Antibody variants against a YCII-related domain-containing protein

An aspartate on a helix of the target, a YCII-related domain-containing protein, stood out at this site, ringed by side chains from both halves of an antibody Fv. Every structure and binding effect described here was computed, not measured.

Target sequence: MKNIFIAVLTYKKSLEEVSKFRPEHLDFLETYYKSGKFIVSGRQTPPEGGIIIANNVTREELESILKEDPFYKNELADFKILEFTPAKYAEEFEKFVK

Starting Fv: VH: EVQLVQSGAEVKKPGESLKISCKGSGYDFEDFLIAWVRQMPGKGLEWMGMILIFMPYARYSPSFQGQVTISADKSITTAYLQWSSLKASDTAMYYCARDSDQMRGGYDYWGQGTLVTVSS VL: DIVMTQTPLSSPVTLGQPASISCRSSQSLLNIYGLTYLSWLQQRPGQPPRLLIYKVSNRASGVPDRFSGSGAGTDFTLKISRVEAEDVGVYYCMQAKQYPNTFGGGTKVEIK

Here is the predicted structure of the unmutated complex.
């Protein structure tokens, strides 16, 4: 059973400033989608930040990966990592927890 | 069915204001950006700028910065291109097109165009 | 701004023969993440532009397989394997590596 990680990004600059780095942030995400470490990501509602859901990493590995994010490098967001052990999940989600 | 429907042709005089529209339907409007593209008579395509609907946040090509305003109204799924004072050199066809984060540069749907004619 | 240069400006082609359109960028479109955002658009006479190819080589939905895109770095090519009458129009490359997105000057494909 794999642990699932949730990176909660909280913007600390204006949406205008964040938007300037958004293309680079999306390219960063693509790299880790391709490696199978990121499952899904998106904007929060309301848009106070973003969320990245990951597996196939250790906590320490994820901390290092997130420092590559242009939002981290340019001090546009604070990052908080939540970690949990999946206990119950939809059938189609099984591929991410085993 | 995804559609972008633009407002009709405009005939204007120099110095007048104008706001043209691009209404999206058949998709979740907030999930896509809208770009505006100019085509002067007999010429190629020029990227004018875009708006991230959900922010919102508009970004302009340097050639158009300060010359036009791009805006949107999410409640009626409509993007706008606006001039405060038209010039004869603004005579052109104007297109809107959508793009997504997933495709990036895959402007997959285009409006039919709005012909703007500015003459004395 | 990234300048996009297309050649040829005009490509008269016999029906059923291939056509090849070249696009060159003023800087590499390969970003530090190994991604390249280069698109091809078709504009038939009197019509809005239509997406043919995105991300260098991916055909858009509904685009016939006679259209193919290739290239890397600064040099990109659109090929039409067998030109049909409906392929008459102007073709544009466009980069989406950065804002502003920029278009090539266009290549007119016509039947001779």
């Amino acid at each position: 059973m794999k642990n699932i990680f949730i990176a909660v990004l909280t913007y600390k600059k204006s949406l205008e400033e964040v938007s300037k780095f958004r293309p680079e942030h999306l390219d960063f995400l693509e790299t880790y989608y391709k490696s199978g470490k990121f499952i899904v990501s998106g904007r929060q509602t309301p848009p106070e930040g973003g969320i990245i859901i990951a597996n196939n990493v250790t906590r320490e590995e994820l901390e290092s990966i997130l420092k590559e994010d242009p939002f981290y490098k340019n001090e546009l967001a604070d990052f908080k990592i939540l970690e949990f052990t999946p206990a119950k999940y939809a059938e189609e989600f099984e591929k991410f927890v085993k | 069915e995804v559609q972008l429907v633009q407002s009709g042709a405009e005939v204007k005089k120099p110095g007048e204001s104008l706001k043209i529209s691009c209404k999206g339907s058949g998709y979740d409007f907030e999930d896509f950006l809208i770009a505006w593209v100019r085509q002067m008579p007999g010429k190629g395509l020029e990227w004018m700028g875009m708006i991230l609907i959900f922010m919102p946040y508009a970004r302009y090509s340097p050639s158009f910065q300060g010359q036009v305003t791009i805006s949107a109204d999410k409640s009626i799924t409509t993007a706008y291109l606006q001039w405060s004072s038209l010039k004869a050199s603004d005579t052109a066809m104007y297109y809107c097109a959508r793009d997504s984060d997933q495709m990036r540069g895959g402007y997959d749907y285009w409006g039919q165009g709005t012909l703007v004619t500015v003459s004395s | 701004d990234i300048v996009m240069t297309q050649t040829p400006l005009s490509s008269p082609v016999t029906l059923g023969q291939p056509a090849s359109i070249s696009c060159r960028s003023s800087q590499s479109l390969l970003n530090i993440y190994g991604l390249t955002y280069l698109s091809w658009l078709q504009q038939r006479p009197g019509q809005p532009p239509r997406l043919l190819i995105y991300k260098v080589s991916n055909r858009a939905s509904g685009v016939p397989d006679r259209f193919s895109g290739s290239g890397a770095g600064t040099d990109f090519t659109l090929k039409i394997s067998r030109v049909e009458a409906e392929d008459v129009g102007v073709y544009y490359c466009m980069q989406a590596k950065q804002y502003p997105n920029t278009f090539g000057g266009g290549t007119k494909v016509e039947i001779k």

Numbering ran sequentially along each chain; antibody residues carry the label heavy or light. The aspartate, target Asp27, met light CDR1 and heavy CDR3, while target Arg22 and Arg43 faced the heavy-chain loops. Each round mutated the best design so far, called the template, and was compared with it.

Round 1. Heavy Phe54→Gln replaced a CDR2 ring that lay against target Arg22 and Arg43. The calculation disfavored the mutation. No reliable pose emerged, so the reason was uncertain, but a polar amide may have been a poor partner for the aliphatic stems of those arginines.

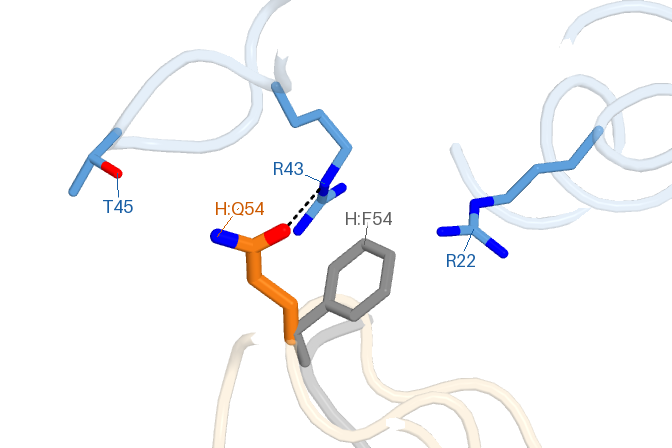
Heavy Phe54→Gln, with the old side chain in gray, the new one in orange, and target Arg22, Arg43 and Thr45 in blue. Here and below, any dashes link polar atoms that lie close in one sampled model; the text goes by what most predictions agree on, which may be fewer bonds.

Round 2. Light Leu35→His altered a CDR1 residue that rested on target Asp27 and Glu30. This variant was disfavored, and its placement on the target was uncertain. Possibly leucine fitted the helix surface better than a flat, more polar imidazole could.

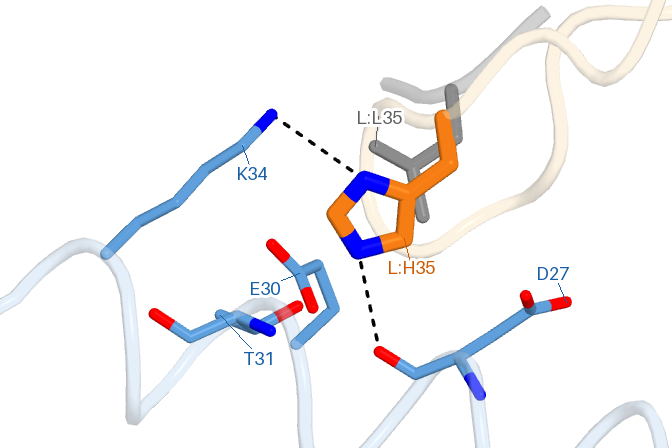
Light Leu35→His beside target Asp27, Glu30, Thr31 and Lys34.

Round 3. Heavy Phe54→Asp put an acid in place of the ring touching target Arg22 and Arg43. It was disfavored by the calculation. Without a dependable model, no new contacts could be assigned; nearby positive charge was apparently not enough to make a carboxylate suit this position.

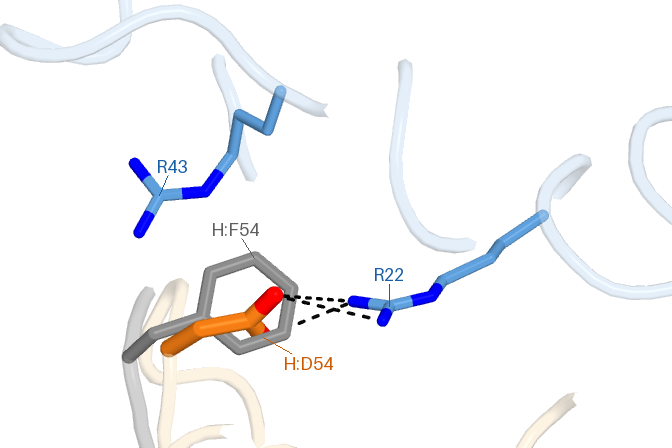
Heavy Phe54→Asp with target Arg22 and Arg43.

Round 4. Light Tyr33→Phe removed the hydroxyl from a CDR1 ring lying over target Asp27 and Phe28. The calculation disfavored it and left the pose unresolved. The tyrosine had shown no hydrogen bond to the target, so its contacts did not explain the result, though the hydroxyl may have suited the polar surroundings.

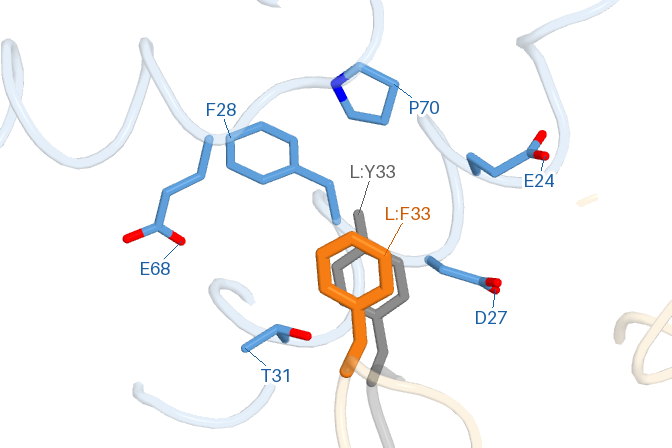
Light Tyr33→Phe among target Glu24, Asp27, Phe28 and Thr31.

Round 5. Heavy Leu52→Asp changed a CDR2 residue that only grazed target Ser19 and Arg22. The mutation was strongly favored, and the variant became the template. The aspartate formed salt bridges with target Arg22 and Arg43, probably supplying a countercharge where both could share it. Heavy Glu30 and Asp31 gave up their bridges to target Arg43, heavy Phe54 traded target Arg22 for Pro47, and heavy Arg59 gained a hydrogen bond to the backbone of target Ser19.

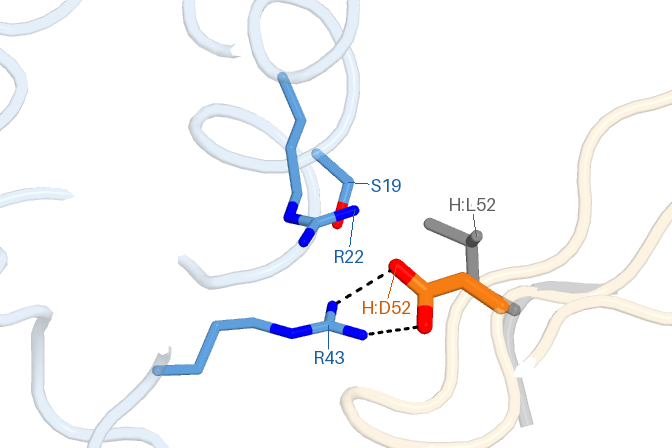
Heavy Leu52→Asp with target Ser19, Arg22 and Arg43.

Round 6. Heavy Phe54→Trp and heavy Tyr57→Ser came together. The phenylalanine had contacted target Arg43 and Pro47, and the tyrosine target Glu16 and Ser19. The pair was disfavored. Tryptophan kept the same partners, while serine merely brushed target Ser19, which heavy Met55 now reached. Lost tyrosine packing was a plausible cause, but could not be separated from the added bulk of tryptophan.

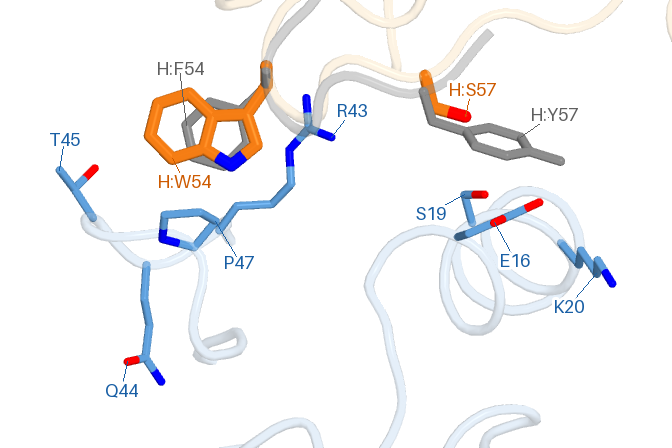
Heavy Phe54→Trp and Tyr57→Ser with target Glu16, Ser19, Arg43 and Pro47.

Round 7. Heavy Asp101→Glu was combined with light Leu35→Asn. The CDR3 aspartate had bridged to target Arg22 and touched Leu26; the leucine had lain on target Asp27 and Glu30. The calculation disfavored the combination. Glutamate retained both partners, asparagine exchanged the leucine's packing for a hydrogen bond to target Asp27, and light Tyr33 reached target Glu24. Heavy Asp52 lost its bridge to target Arg22, suggesting that the longer acid disturbed the charge network, although either mutation could have been responsible.

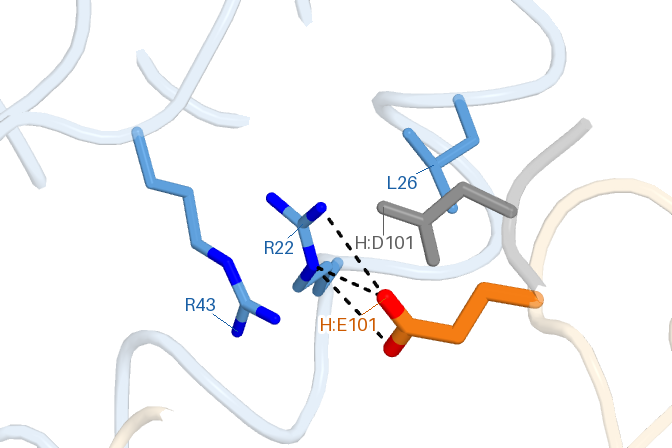
Heavy Asp101→Glu with target Arg22, Leu26 and Arg43.

Round 8. Heavy Asp52→Ile swapped the acid bridging target Arg22 and Arg43 for a branched hydrocarbon. It was strongly disfavored. Isoleucine scarcely reached target Arg22, and heavy Arg59 lost its backbone hydrogen bond. Heavy Glu30 and Asp31 again paired with target Arg43, and heavy Phe54 returned to target Arg22, but these contacts seemed a poor substitute for an acid serving both arginines.

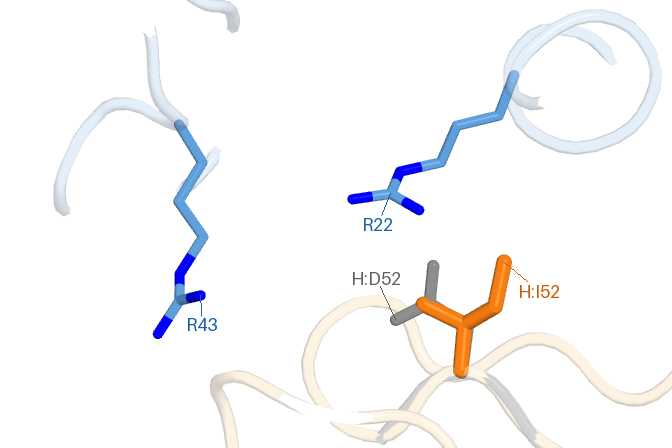
Heavy Asp52→Ile beside target Arg22 and Arg43.

Round 9. Light Asn31→Leu replaced a CDR1 amide that hydrogen-bonded to target Asp27. The calculation disfavored this by a wide margin. Leucine still lay against the aspartate but could not donate a hydrogen bond, which probably left the carboxylate shielded from water and short of a polar partner.

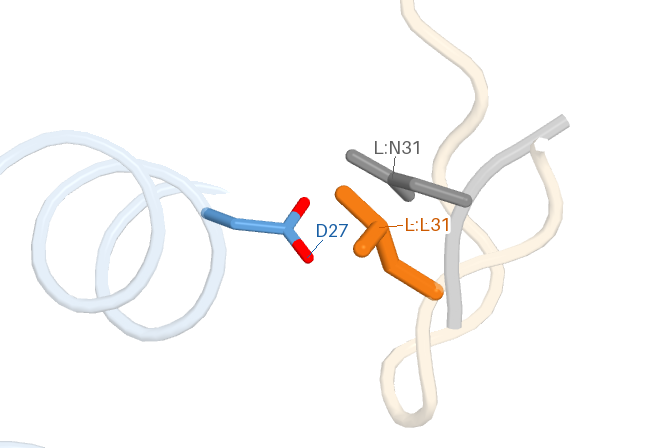
Light Asn31→Leu next to target Asp27.

Round 10. Heavy Phe54→Asn placed a short amide where the ring had met target Arg43 and Pro47. The variant was strongly disfavored. Asparagine kept contact with the arginine but not the proline. It may have paid for shedding water without gaining a hydrogen bond to the target in return.

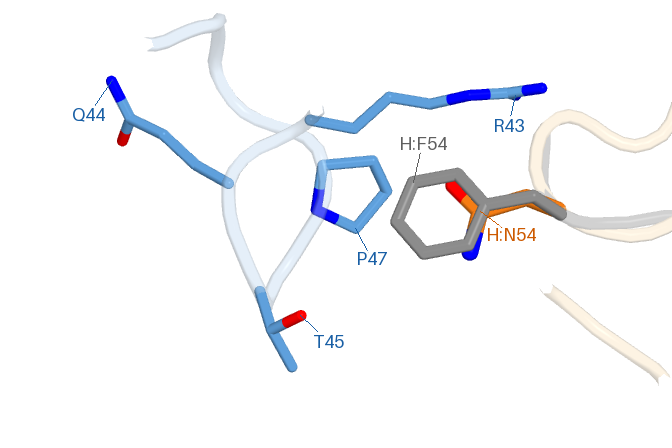
Heavy Phe54→Asn with target Arg43, Gln44, Thr45 and Pro47.

Round 11. Heavy Arg104→Tyr changed a CDR3 residue that formed a salt bridge with target Asp27, leaned on target Pro23 and hydrogen-bonded to that proline's backbone. The calculation heavily disfavored it and gave no trustworthy pose. A neutral phenol presumably could not reproduce the charge, reach and hydrogen bonding of arginine.

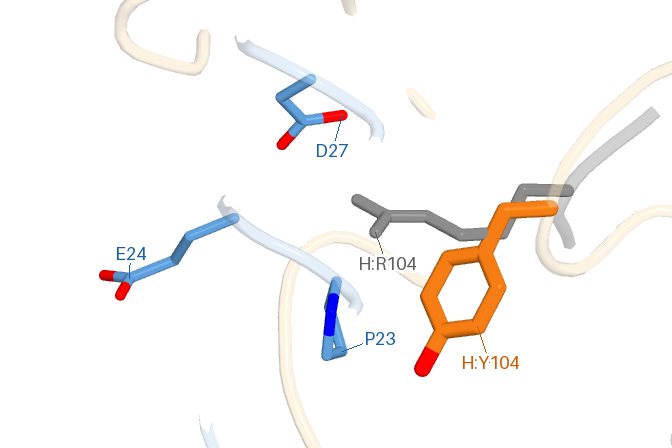
Heavy Arg104→Tyr, superimposed on the template's pose, with target Pro23, Glu24 and Asp27.

Round 12. Heavy Asp52→Ser substituted a small, neutral side chain for the acid paired with target Arg22 and Arg43. This was strongly disfavored, and the complex could not be modelled with confidence. Together with leucine and isoleucine, serine suggested that the position needed negative charge, and that polarity or small size would not suffice.

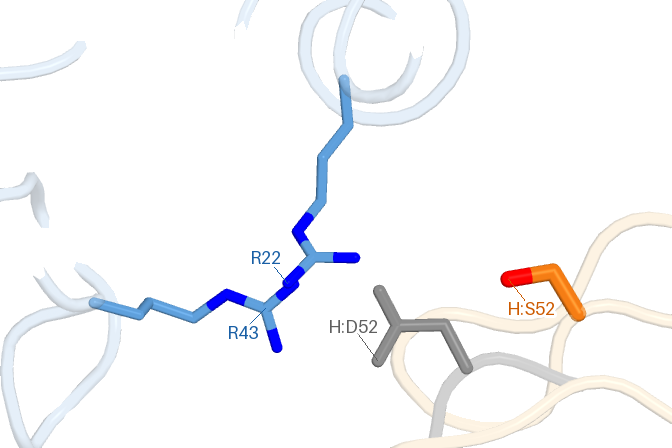
Heavy Asp52→Ser with target Arg22 and Arg43.

Round 13. Heavy Asp31→Asn neutralized a CDR1 residue that had no persistent target contact in the template. The calculation favored the mutation, and it was carried forward. Asparagine made only glancing contact with target Arg43, too little to explain the gain. With heavy Asp52 already engaging that arginine, a spare negative charge nearby may have been a liability.

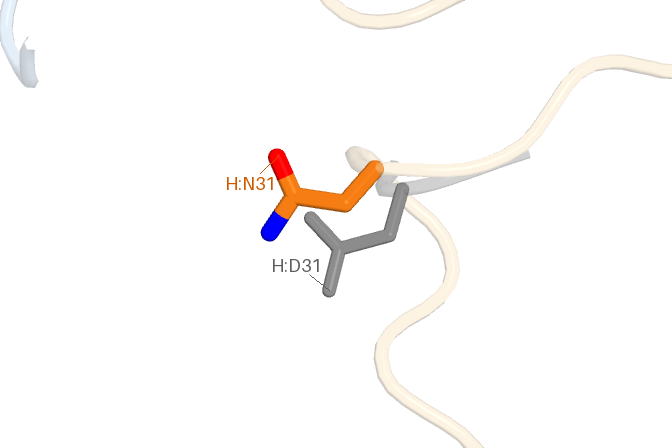
Heavy Asp31→Asn, with no target residue near enough to be drawn.

Round 14. Heavy Phe54→Ala cut the ring resting on target Arg43 and Pro47 back to a methyl group. It was neither favored nor disfavored, so the template kept phenylalanine. Alanine hardly touched either residue, which implied that the ring contributed little on balance. The earlier amides and acid had more likely suffered from their polarity, although they were tried on different templates.

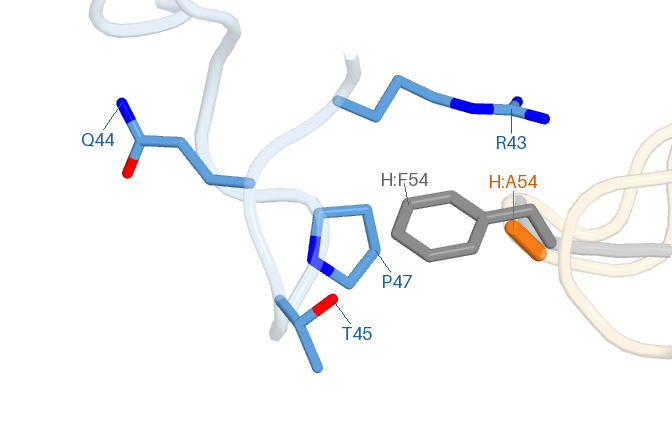
Heavy Phe54→Ala with target Arg43, Gln44, Thr45 and Pro47.

Round 15. Heavy Met55→Tyr accompanied heavy Asp101→Glu. The CDR2 methionine had sat against target Leu15 and Arg22, while the aspartate had bridged to target Arg22 and contacted Leu26. The pair was disfavored by the calculation. Tyrosine added contact with target Ser19 and glutamate added a bridge to target Arg43, but heavy Asp52 lost its bridge to target Arg22, and heavy Arg104 its packing against target Pro23. The same bridge had broken in round 7, hinting at competition from the longer acid, though glutamate was never tested alone.

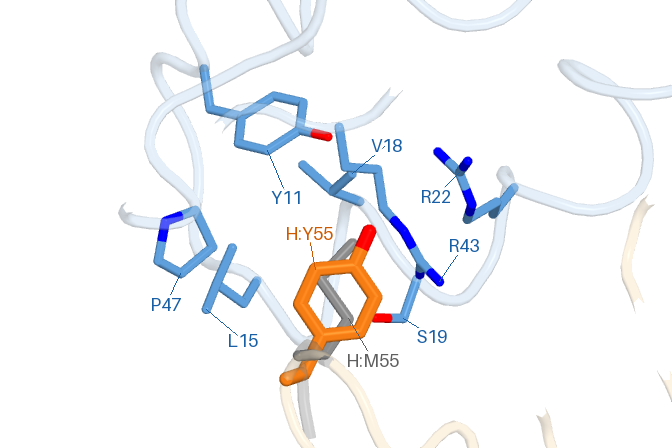
Heavy Met55→Tyr among target Leu15, Val18, Ser19, Arg22 and Arg43.

Round 16. Heavy Phe54→Ala was paired with light Ile32→Lys. The ring had touched target Arg43 and Pro47, whereas the CDR1 isoleucine had no lasting target contact. The calculation favored this variant, which became the template. Alanine only skimmed the ring's former partners, lysine found no steady partner, and heavy Met55 gained packing against target Val18 and Ser19. Since alanine alone had been neutral, the gain pointed to lysine or the combination. Longer-range attraction to the acidic helix face was possible, but no direct contact showed it.

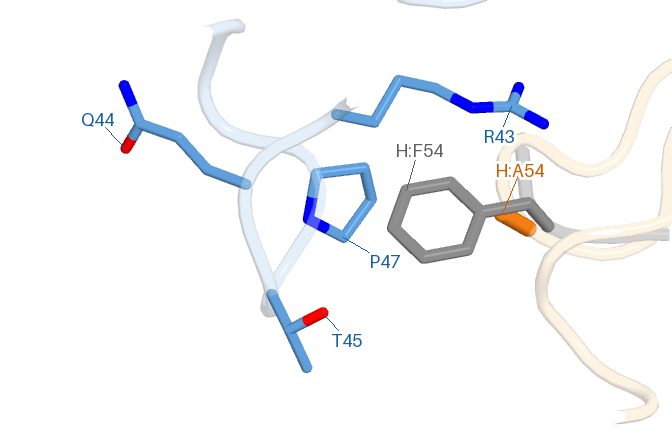
Heavy Phe54→Ala near target Arg43, Gln44, Thr45 and Pro47.

Round 17. Heavy Asn31→Asp restored the charge on a residue that lightly brushed target Arg43. The reversal was disfavored, and asparagine stayed. Aspartate made no stable target contact, and heavy Met55 lost its contact with target Val18. This agreed with round 13 and again suggested an indirect effect.

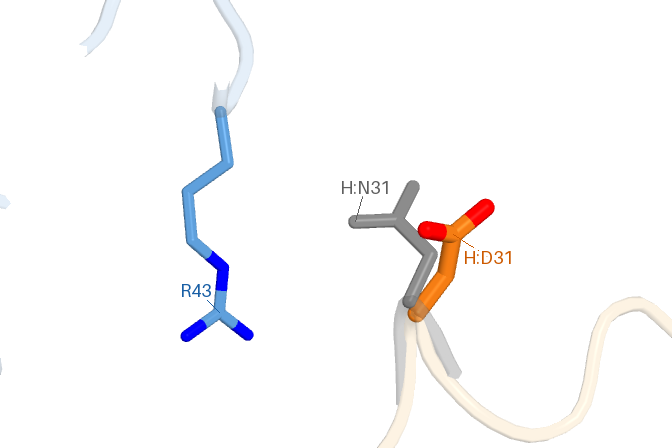
Heavy Asn31→Asp with target Arg43.

The best design overall came from round 16 and was strongly favored over the start, with a confidently predicted interface. It carried heavy Asp31→Asn, Leu52→Asp and Phe54→Ala, together with light Ile32→Lys.

Final Fv: VH: EVQLVQSGAEVKKPGESLKISCKGSGYDFENFLIAWVRQMPGKGLEWMGMIDIAMPYARYSPSFQGQVTISADKSITTAYLQWSSLKASDTAMYYCARDSDQMRGGYDYWGQGTLVTVSS VL: DIVMTQTPLSSPVTLGQPASISCRSSQSLLNKYGLTYLSWLQQRPGQPPRLLIYKVSNRASGVPDRFSGSGAGTDFTLKISRVEAEDVGVYYCMQAKQYPNTFGGGTKVEIK

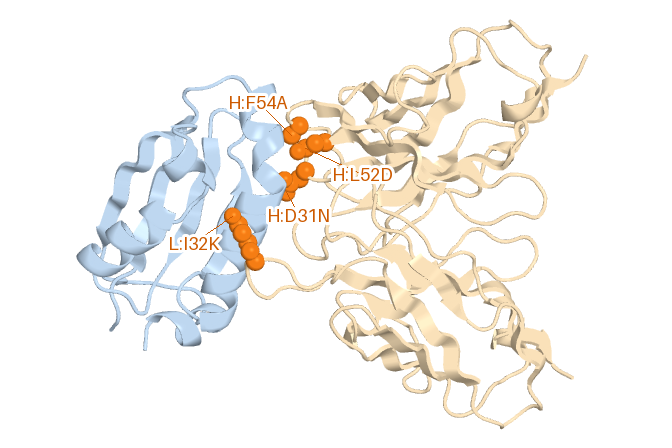
The whole final complex, with the target in pale blue, the Fv in pale orange and side chains that differ from the start as orange spheres.

The predictions favored a binder that matched both charged parts of the site. Target Arg22 and Arg43 called for aspartate at heavy 52, accompanied by heavy Asp101. Target Asp27 called for positive charge and hydrogen-bond donors, supplied by heavy Arg104, light Asn31 and the unvaried light Tyr37. Around them, heavy Met55 and Tyr57 covered the target helix from Leu15 to Ser19, light Tyr33 and Leu35 covered the stretch from target Asp27 to Lys34, and light Lys55 paired with target Glu30.

At the margins, the calculation preferred asparagine to aspartate at heavy 31, accepted phenylalanine or alanine at heavy 54, and favored light Lys32 alongside that alanine. It advised against neutral residues at heavy 52, amides or an acid at heavy 54, removing the polar partners of target Asp27, and phenylalanine at light 33 or histidine at light 35. Glutamate at heavy 101 also looked unpromising, though only paired mutations supported that reading.